Interviewer: What surface does the binder cover?

Designer: A largely helical face of acyl carrier protein from Marinoscillum sp., where exposed hydrophobic side chains lie beside acidic ones. Every structure and change in binding here is a prediction, not a measurement.

Interviewer: The target sequence is: MITTAEIESLIKEMISKETGIRLTDMSSQSSFHQLGLDSVNSLFLLGDLEDALNLDIDPLSLYDNPTIESFSAYINDLQNARI

The starting antibody Fv is: VH: QVQLPESGPRLVKPSETLSLTCSVSGESISAKRIKWTWIRQHPGKGLEWIGNIKSNGRAKYSPSLKTRLTISIDTSKNQFYLRLNSATAADTAVYYCARRSLPRHHDDPRNVIESVWGQGTTVTVSS VL: DIVMTQSPLSLPVTPGEPASISCRSSQSLYVIFDMNLLDWYLQKPGQSPQLLIYLAEHRASGVPDRFSGSGSGTYFTLKISRVEAEDVGVYYCMQNLQKPPTFGQGTKVEIK

Co-folded model of the target and the binder:
Amino acid sequence: MITTAEIESLIKEMISKETGIRLTDMSSQSSFHQLGLDSVNSLFLLGDLEDALNLDIDPLSLYDNPTIESFSAYINDLQNARI
Amino acid sequence: QVQLPESGPRLVKPSETLSLTCSVSGESISAKRIKWTWIRQHPGKGLEWIGNIKSNGRAKYSPSLKTRLTISIDTSKNQFYLRLNSATAADTAVYYCARRSLPRHHDDPRNVIESVWGQGTTVTVSS
Amino acid sequence: DIVMTQSPLSLPVTPGEPASISCRSSQSLYVIFDMNLLDWYLQKPGQSPQLLIYLAEHRASGVPDRFSGSGSGTYFTLKISRVEAEDVGVYYCMQNLQKPPTFGQGTKVEIK
Repeated sequence: MITTAEIESLIKEMISKETGIRLTDMSSQSSFHQLGLDSVNSLFLLGDLEDALNLDIDPLSLYDNPTIESFSAYINDLQNARI
Repeated sequence: QVQLPESGPRLVKPSETLSLTCSVSGESISAKRIKWTWIRQHPGKGLEWIGNIKSNGRAKYSPSLKTRLTISIDTSKNQFYLRLNSATAADTAVYYCARRSLPRHHDDPRNVIESVWGQGTTVTVSS
Repeated sequence: DIVMTQSPLSLPVTPGEPASISCRSSQSLYVIFDMNLLDWYLQKPGQSPQLLIYLAEHRASGVPDRFSGSGSGTYFTLKISRVEAEDVGVYYCMQNLQKPPTFGQGTKVEIK
């Protein structure tokens, strides 16, 4: 299992890969909308996270958790509930 | 090019186990972002999702079939499998395996077919 | 389960003319960022299904640009701008928002 801070770092790296936004231009309070996520790169983010963390992630969780920090906390909860 | 031939007995007696193999060629079954999927098509009816498995062994099942259903994967043989216990006539269908992946961006030079299906195999459940 | 309802179920077409197929879902397929988890498939006679459109509006690799998808929420449309003889078959919409993924009942497109 990895920490919420490690989950945030992973999400930022994945977003940077898909969008070209520098890691230094993202904060934990950044919203996925403000970072320019669209339907395609959001789907890639979900898939990449599922593979990296061995999770099943409900796509609607992006609607409920629209910032890096809120989504990372949700993913951490999902990871812990599996145990 | 990716191909997904289905194989297994084409006639199954009622109450016995329906068992099928999907042999993946042209790609490693361990590839990321792929749901290795079973779908069936009943005579005169539409398509029904049965379930899928990822290369890490995590499987998901249709709720209507879950109590009878096992999907498994063997990455060393590049194969995944369908096992449906207690077969009935209602299980008579054409069975497809499919590679269902997240779409790739058009600009990616490594573009692959986004959804590849096997040719299908007809399984009849009859005494 | 999310019920997918297609219309029409049978669509005779003349080559060179446009065609339109609709798909309605029993609940919204919208997630966020204009993401609708709705796909379109074509099953040509004697073949297995092939993906045409994903995320309601994006053409799959190798799919001709005469195919387009649109819609959001609970109502979606597949359009063929100029039907060709090779476009005959059964078209299915499928939702991938909720498990299990579910298909529409199909629209049979054939040359009249």

Numbering is sequential along each chain. Binder residues carry VH or VL; unlabelled residues are the target's. Each trial is compared with the template, the best design so far. What does VL F33S/L55F do?

Designer: Predicted affinity decreases sharply. VL F33 lies against F32, H33, L37 and D38, and VL L55 against S39, V40 and L43. The variant cannot be placed reliably, so lost packing or crowding is only a guess.

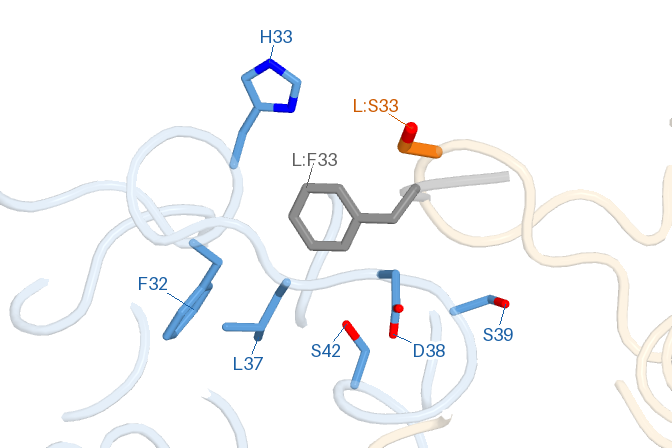
VL F33S overlaid on the template's pose near F32, H33, L37 and D38, with the old side chain gray, the new orange and target residues blue. Only one of the repeated predictions is pictured each time, with dashes for its possible hydrogen bonds; the description keeps to bonds found in a majority of the models.

Interviewer: And VL F33H/D34Y/L37V?

Designer: It is far inferior by the score. The swaps alter that same aromatic contact, add bulk near S39 and shorten the leucine resting on P59. No dependable structure emerges to separate their effects.

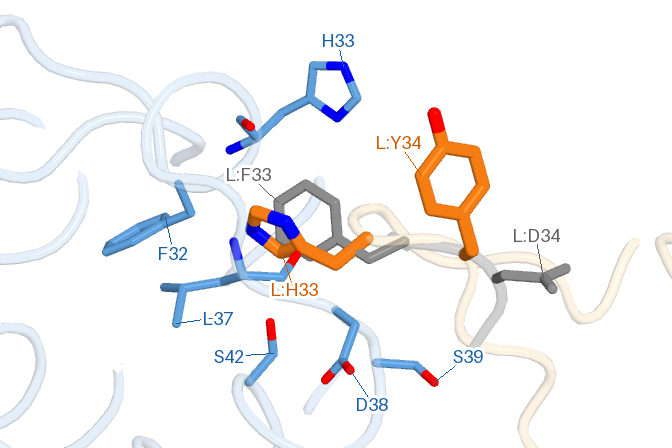
VL F33H/D34Y near H33, L37, D38 and S39.

Interviewer: What about VH R33A with VL F33N?

Designer: The predicted effect is positive, and this becomes the template. VL N33 trades aromatic packing for hydrogen bonds to S42 and the backbones of L37 and S39, suggesting that a small amide suits this polar spot. VH A33 gives up arginine's F44 contact and D48 salt bridge, sitting against E50 and D51. The binder also shifts, so neither swap earns sole credit.

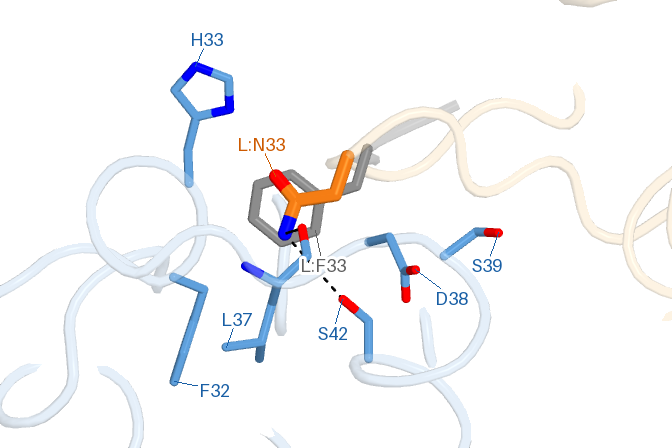
VL F33N beside L37, D38, S39 and S42.

Interviewer: How does VL Q98R fare?

Designer: It is about level by the score, so the template stays. Either side chain only grazes L60. Elsewhere, VH K54 gains salt bridges while VL N33 loses its bond to S42.

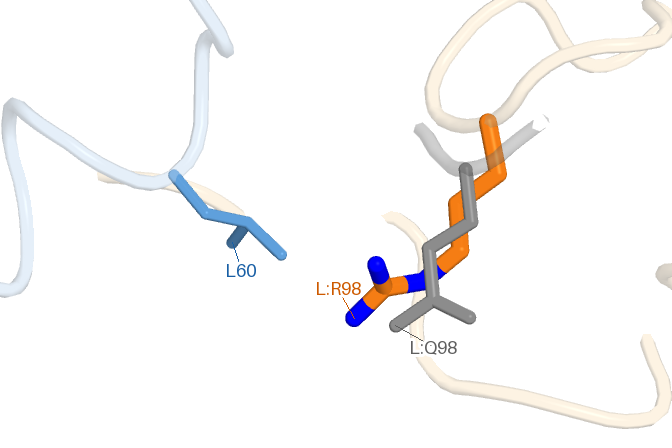
VL Q98R beside L60.

Interviewer: And VL N33I/Y54K/H58K?

Designer: The predicted effect is strongly negative, with no trustworthy placement. Isoleucine cannot make the side-chain hydrogen bonds of VL N33. The lysines replace a framework tyrosine near L43 and a histidine contacting S39 and V40, so charge beside hydrophobic surface may also hurt.

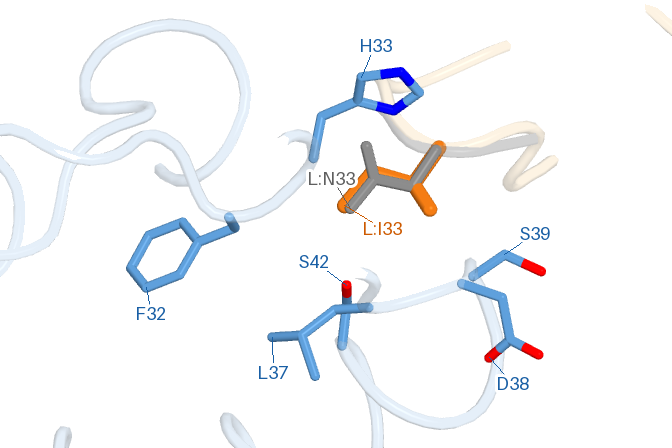
VL N33I near L37, S39 and S42.

Interviewer: What happens with VH N111R?

Designer: Predicted affinity increases, and the swap is kept. The asparagine has no lasting contact, whereas arginine lies against F44 and forms salt bridges with E18 and D48. Its long chain and positive tip plausibly suit an aromatic ring flanked by acids.

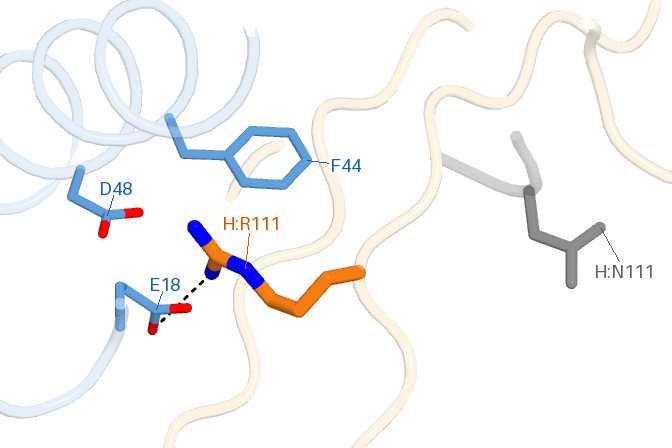
VH N111R with E18, F44 and D48, the old binder overlaid on the new pose.

Interviewer: What of VH L102M/R111Y with VL L97A?

Designer: That is inferior by the score. VH Y111 rests on V40, abandoning F44 and the salt bridges, which is a likely cost, though not isolated here. VH M102 touches L43 as well as F44, and VL A97 still meets L60, adding a backbone hydrogen bond.

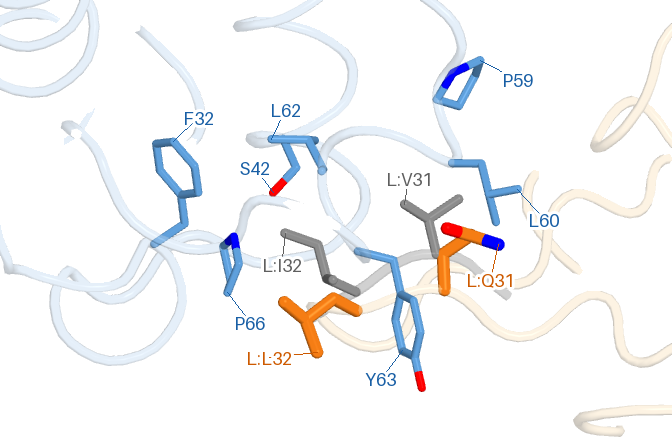
VL V31Q/I32L near F32, P59, L60, L62 and Y63.

Interviewer: Before that trial in the sequence comes VL V31Q/I32L, made on the same template. How does it compare?

Designer: Predicted affinity decreases steeply, and the binding position becomes uncertain. VL V31 covers P59 and L60, while VL I32 nestles against F32, L62 and Y63. This hydrophobic patch may disfavor glutamine's polarity, leucine's different branching, or both. Neither this variant nor VH L102M/R111Y with VL L97A is carried forward.

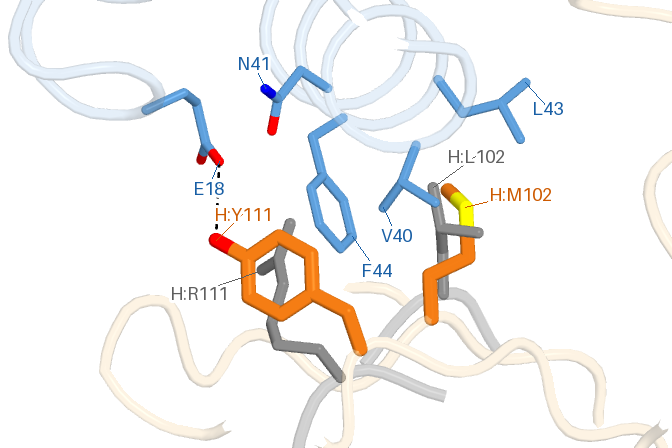
VH L102M/R111Y near E18, V40, L43 and F44, the old binder overlaid on the new pose.

Interviewer: And VH A33L/K54R with VL V31Y?

Designer: By the score it is far inferior. Each swap adds bulk: both VH positions lie near D51, and VL V31 already meets P59 and L60. Crowding is plausible, but there is no reliable structure to show it.

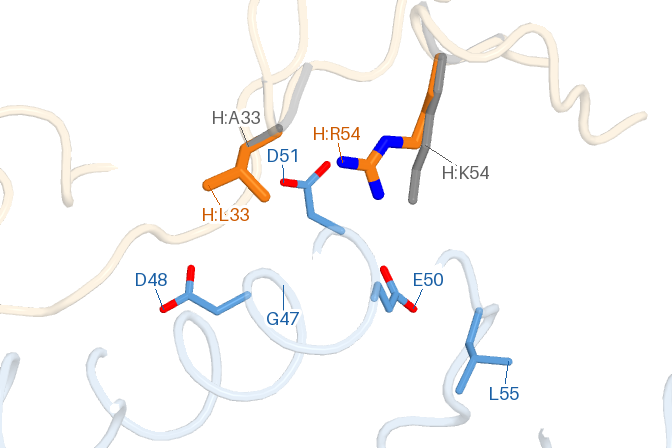
VH A33L/K54R overlaid on the template's pose near E50, D51 and L55.

Interviewer: What does VH N56S/P103I/V112T give?

Designer: A positive predicted effect, and all three enter the template. VH S56 preserves the hydrogen bond to N54, while the other two positions still only brush F44. VH L102 gains contact with G47 and VH R104 with F44, so the benefit may be indirect.

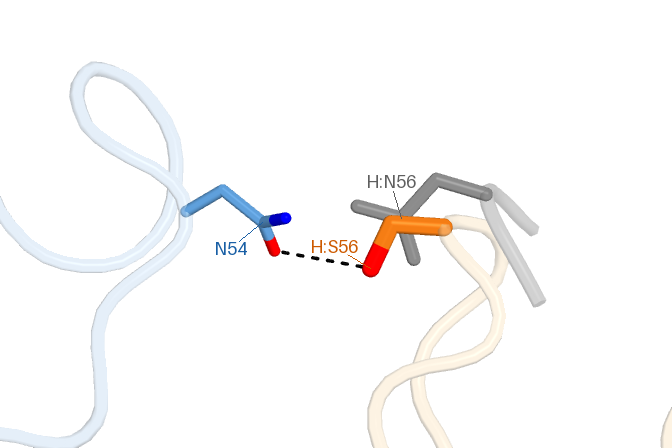
VH N56S beside N54.

Interviewer: How about VH A33R/R104V/I113V?

Designer: It is superior by the score and becomes the template. Restored VH R33 exchanges a backbone hydrogen bond to D51 for F44 packing and a D48 salt bridge. VH V104 retains F44 contact but loses bridges to E18 and D48, and VH V113 draws back from L43. The charge may be better placed now, though the swaps are not separated.

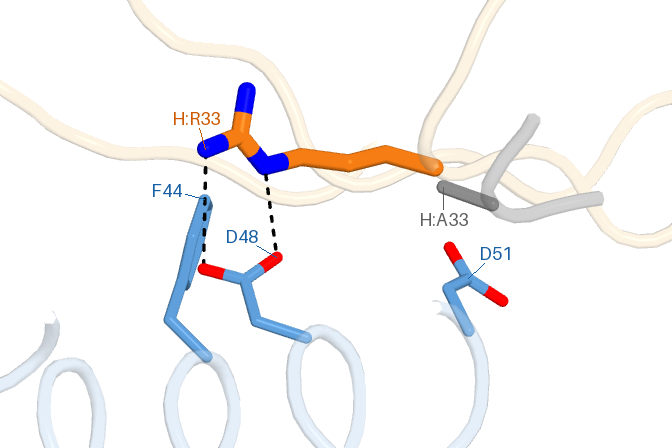
VH A33R with F44, D48 and D51.

Interviewer: And VL E57S?

Designer: Predicted affinity is essentially unchanged, so the template stands. Neither residue holds a contact with the target, although neighboring VL H58 loses its hydrogen bond to S39.

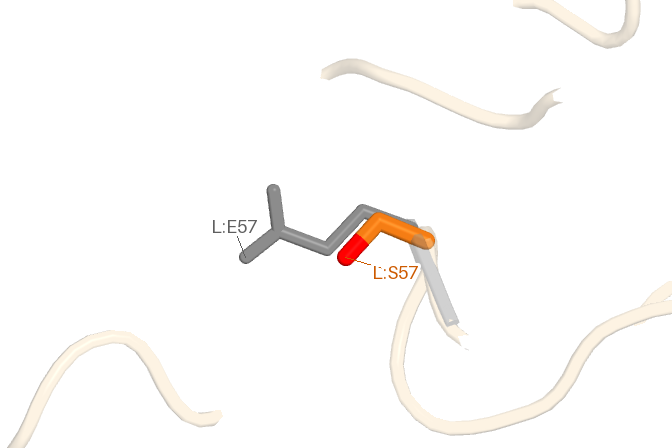
VL E57S, with no target residue close enough to draw.

Interviewer: What does VH I103W do?

Designer: The predicted effect is negative, and the swap is dropped. Tryptophan, like isoleucine, merely skims F44. The contacts do not explain the decline.

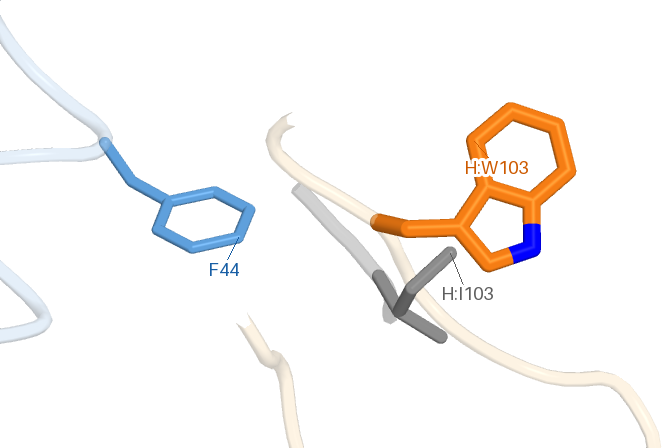
VH I103W beside F44.

Interviewer: What about VH K32L with VL D34G/Q98R?

Designer: The predicted effect is roughly neutral, and nothing is kept. VH L32 and VL G34 hardly reach the target. VL R98 gains a salt bridge with D58, perhaps offset as VL N33 trades its bonds to S39 and S42 for one to the F32 backbone.

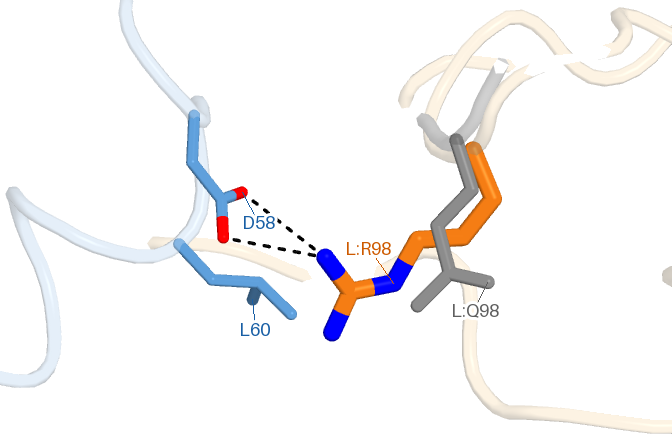
VL Q98R with D58 and L60.

Interviewer: And VL L37T?

Designer: It roughly ties by the score, leaving the template in place. Threonine rests on P59 as leucine does, while nearby loop contacts rearrange.

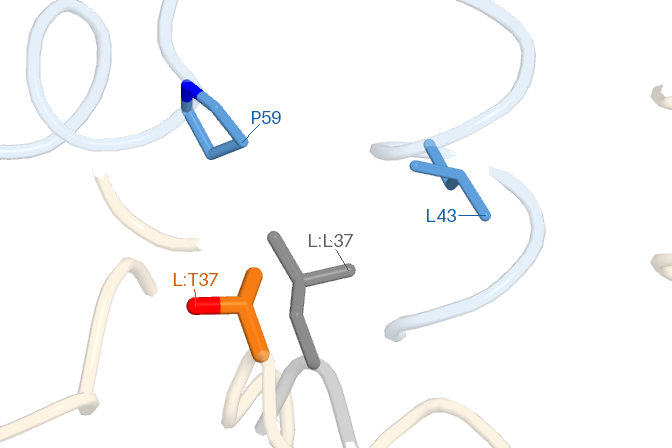
VL L37T near L43 and P59.

Interviewer: How does VH K60Y/R111W/T112Y fare?

Designer: Predicted affinity decreases greatly, with no credible placement. Aromatics replace VH K60 beside D56, VH R111 paired with E18, and small VH T112 near F44. Removing positive charge from this acidic face may hurt, as may the bulk.

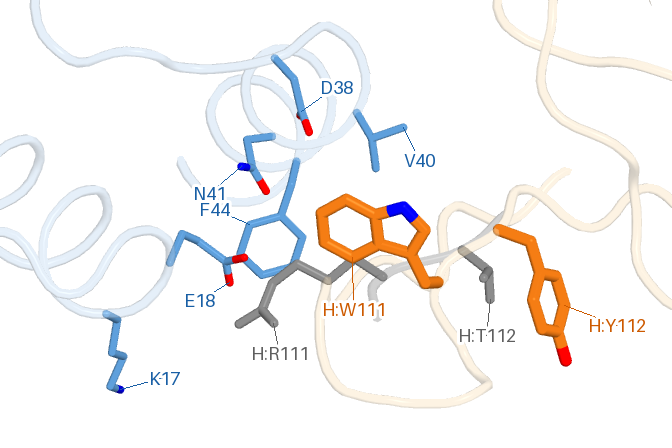
VH R111W/T112Y near E18, V40 and F44.

Interviewer: Which design is best overall?

Designer: The one carrying VH N56S/P103I/R104V/N111R/V112T/I113V and VL F33N. It is far superior to the start by the score, with a confidently modelled interface. Its sequence is: VH: QVQLPESGPRLVKPSETLSLTCSVSGESISAKRIKWTWIRQHPGKGLEWIGNIKSSGRAKYSPSLKTRLTISIDTSKNQFYLRLNSATAADTAVYYCARRSLIVHHDDPRRTVESVWGQGTTVTVSS VL: DIVMTQSPLSLPVTPGEPASISCRSSQSLYVINDMNLLDWYLQKPGQSPQLLIYLAEHRASGVPDRFSGSGSGTYFTLKISRVEAEDVGVYYCMQNLQKPPTFGQGTKVEIK

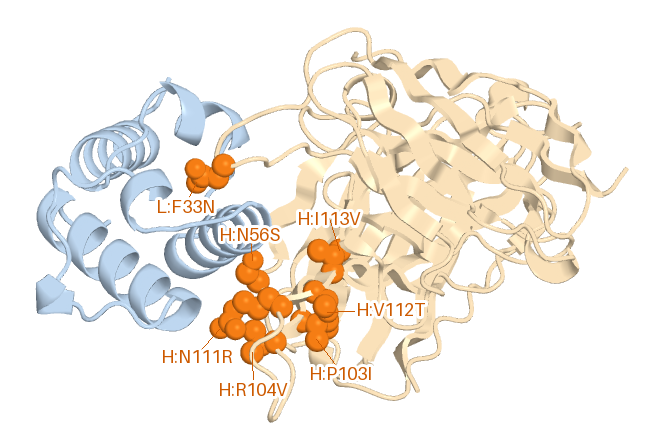
The final complex, target pale blue and binder pale orange, with side chains that differ from the start as orange spheres.

Interviewer: So what does this target want?

Designer: The predictions favor positive side chains along its acids. VH R111, the only gain isolated by a single swap, pairs with E18, and VH R33 with D48, both also covering F44. VH K35, K54, R58 and K60 meet the stretch containing the target's E50, D51 and D56.

They also favor aliphatic or similarly hydrophobic packing: VH L102 and VH V104 on F44, VL M35 and VL L55 on L43, VL V31 and VL L97 on P59 and L60, and VL I32 against F32, L62 and Y63. At VL position 33, the best design uses asparagine to hydrogen-bond around S39 and S42.

They disfavor tryptophan at VH position 103, and combinations that replace VH R111 with an aromatic or disturb VL V31, VL I32, VL L55 or VL H58, though individual blame within those combinations remains uncertain.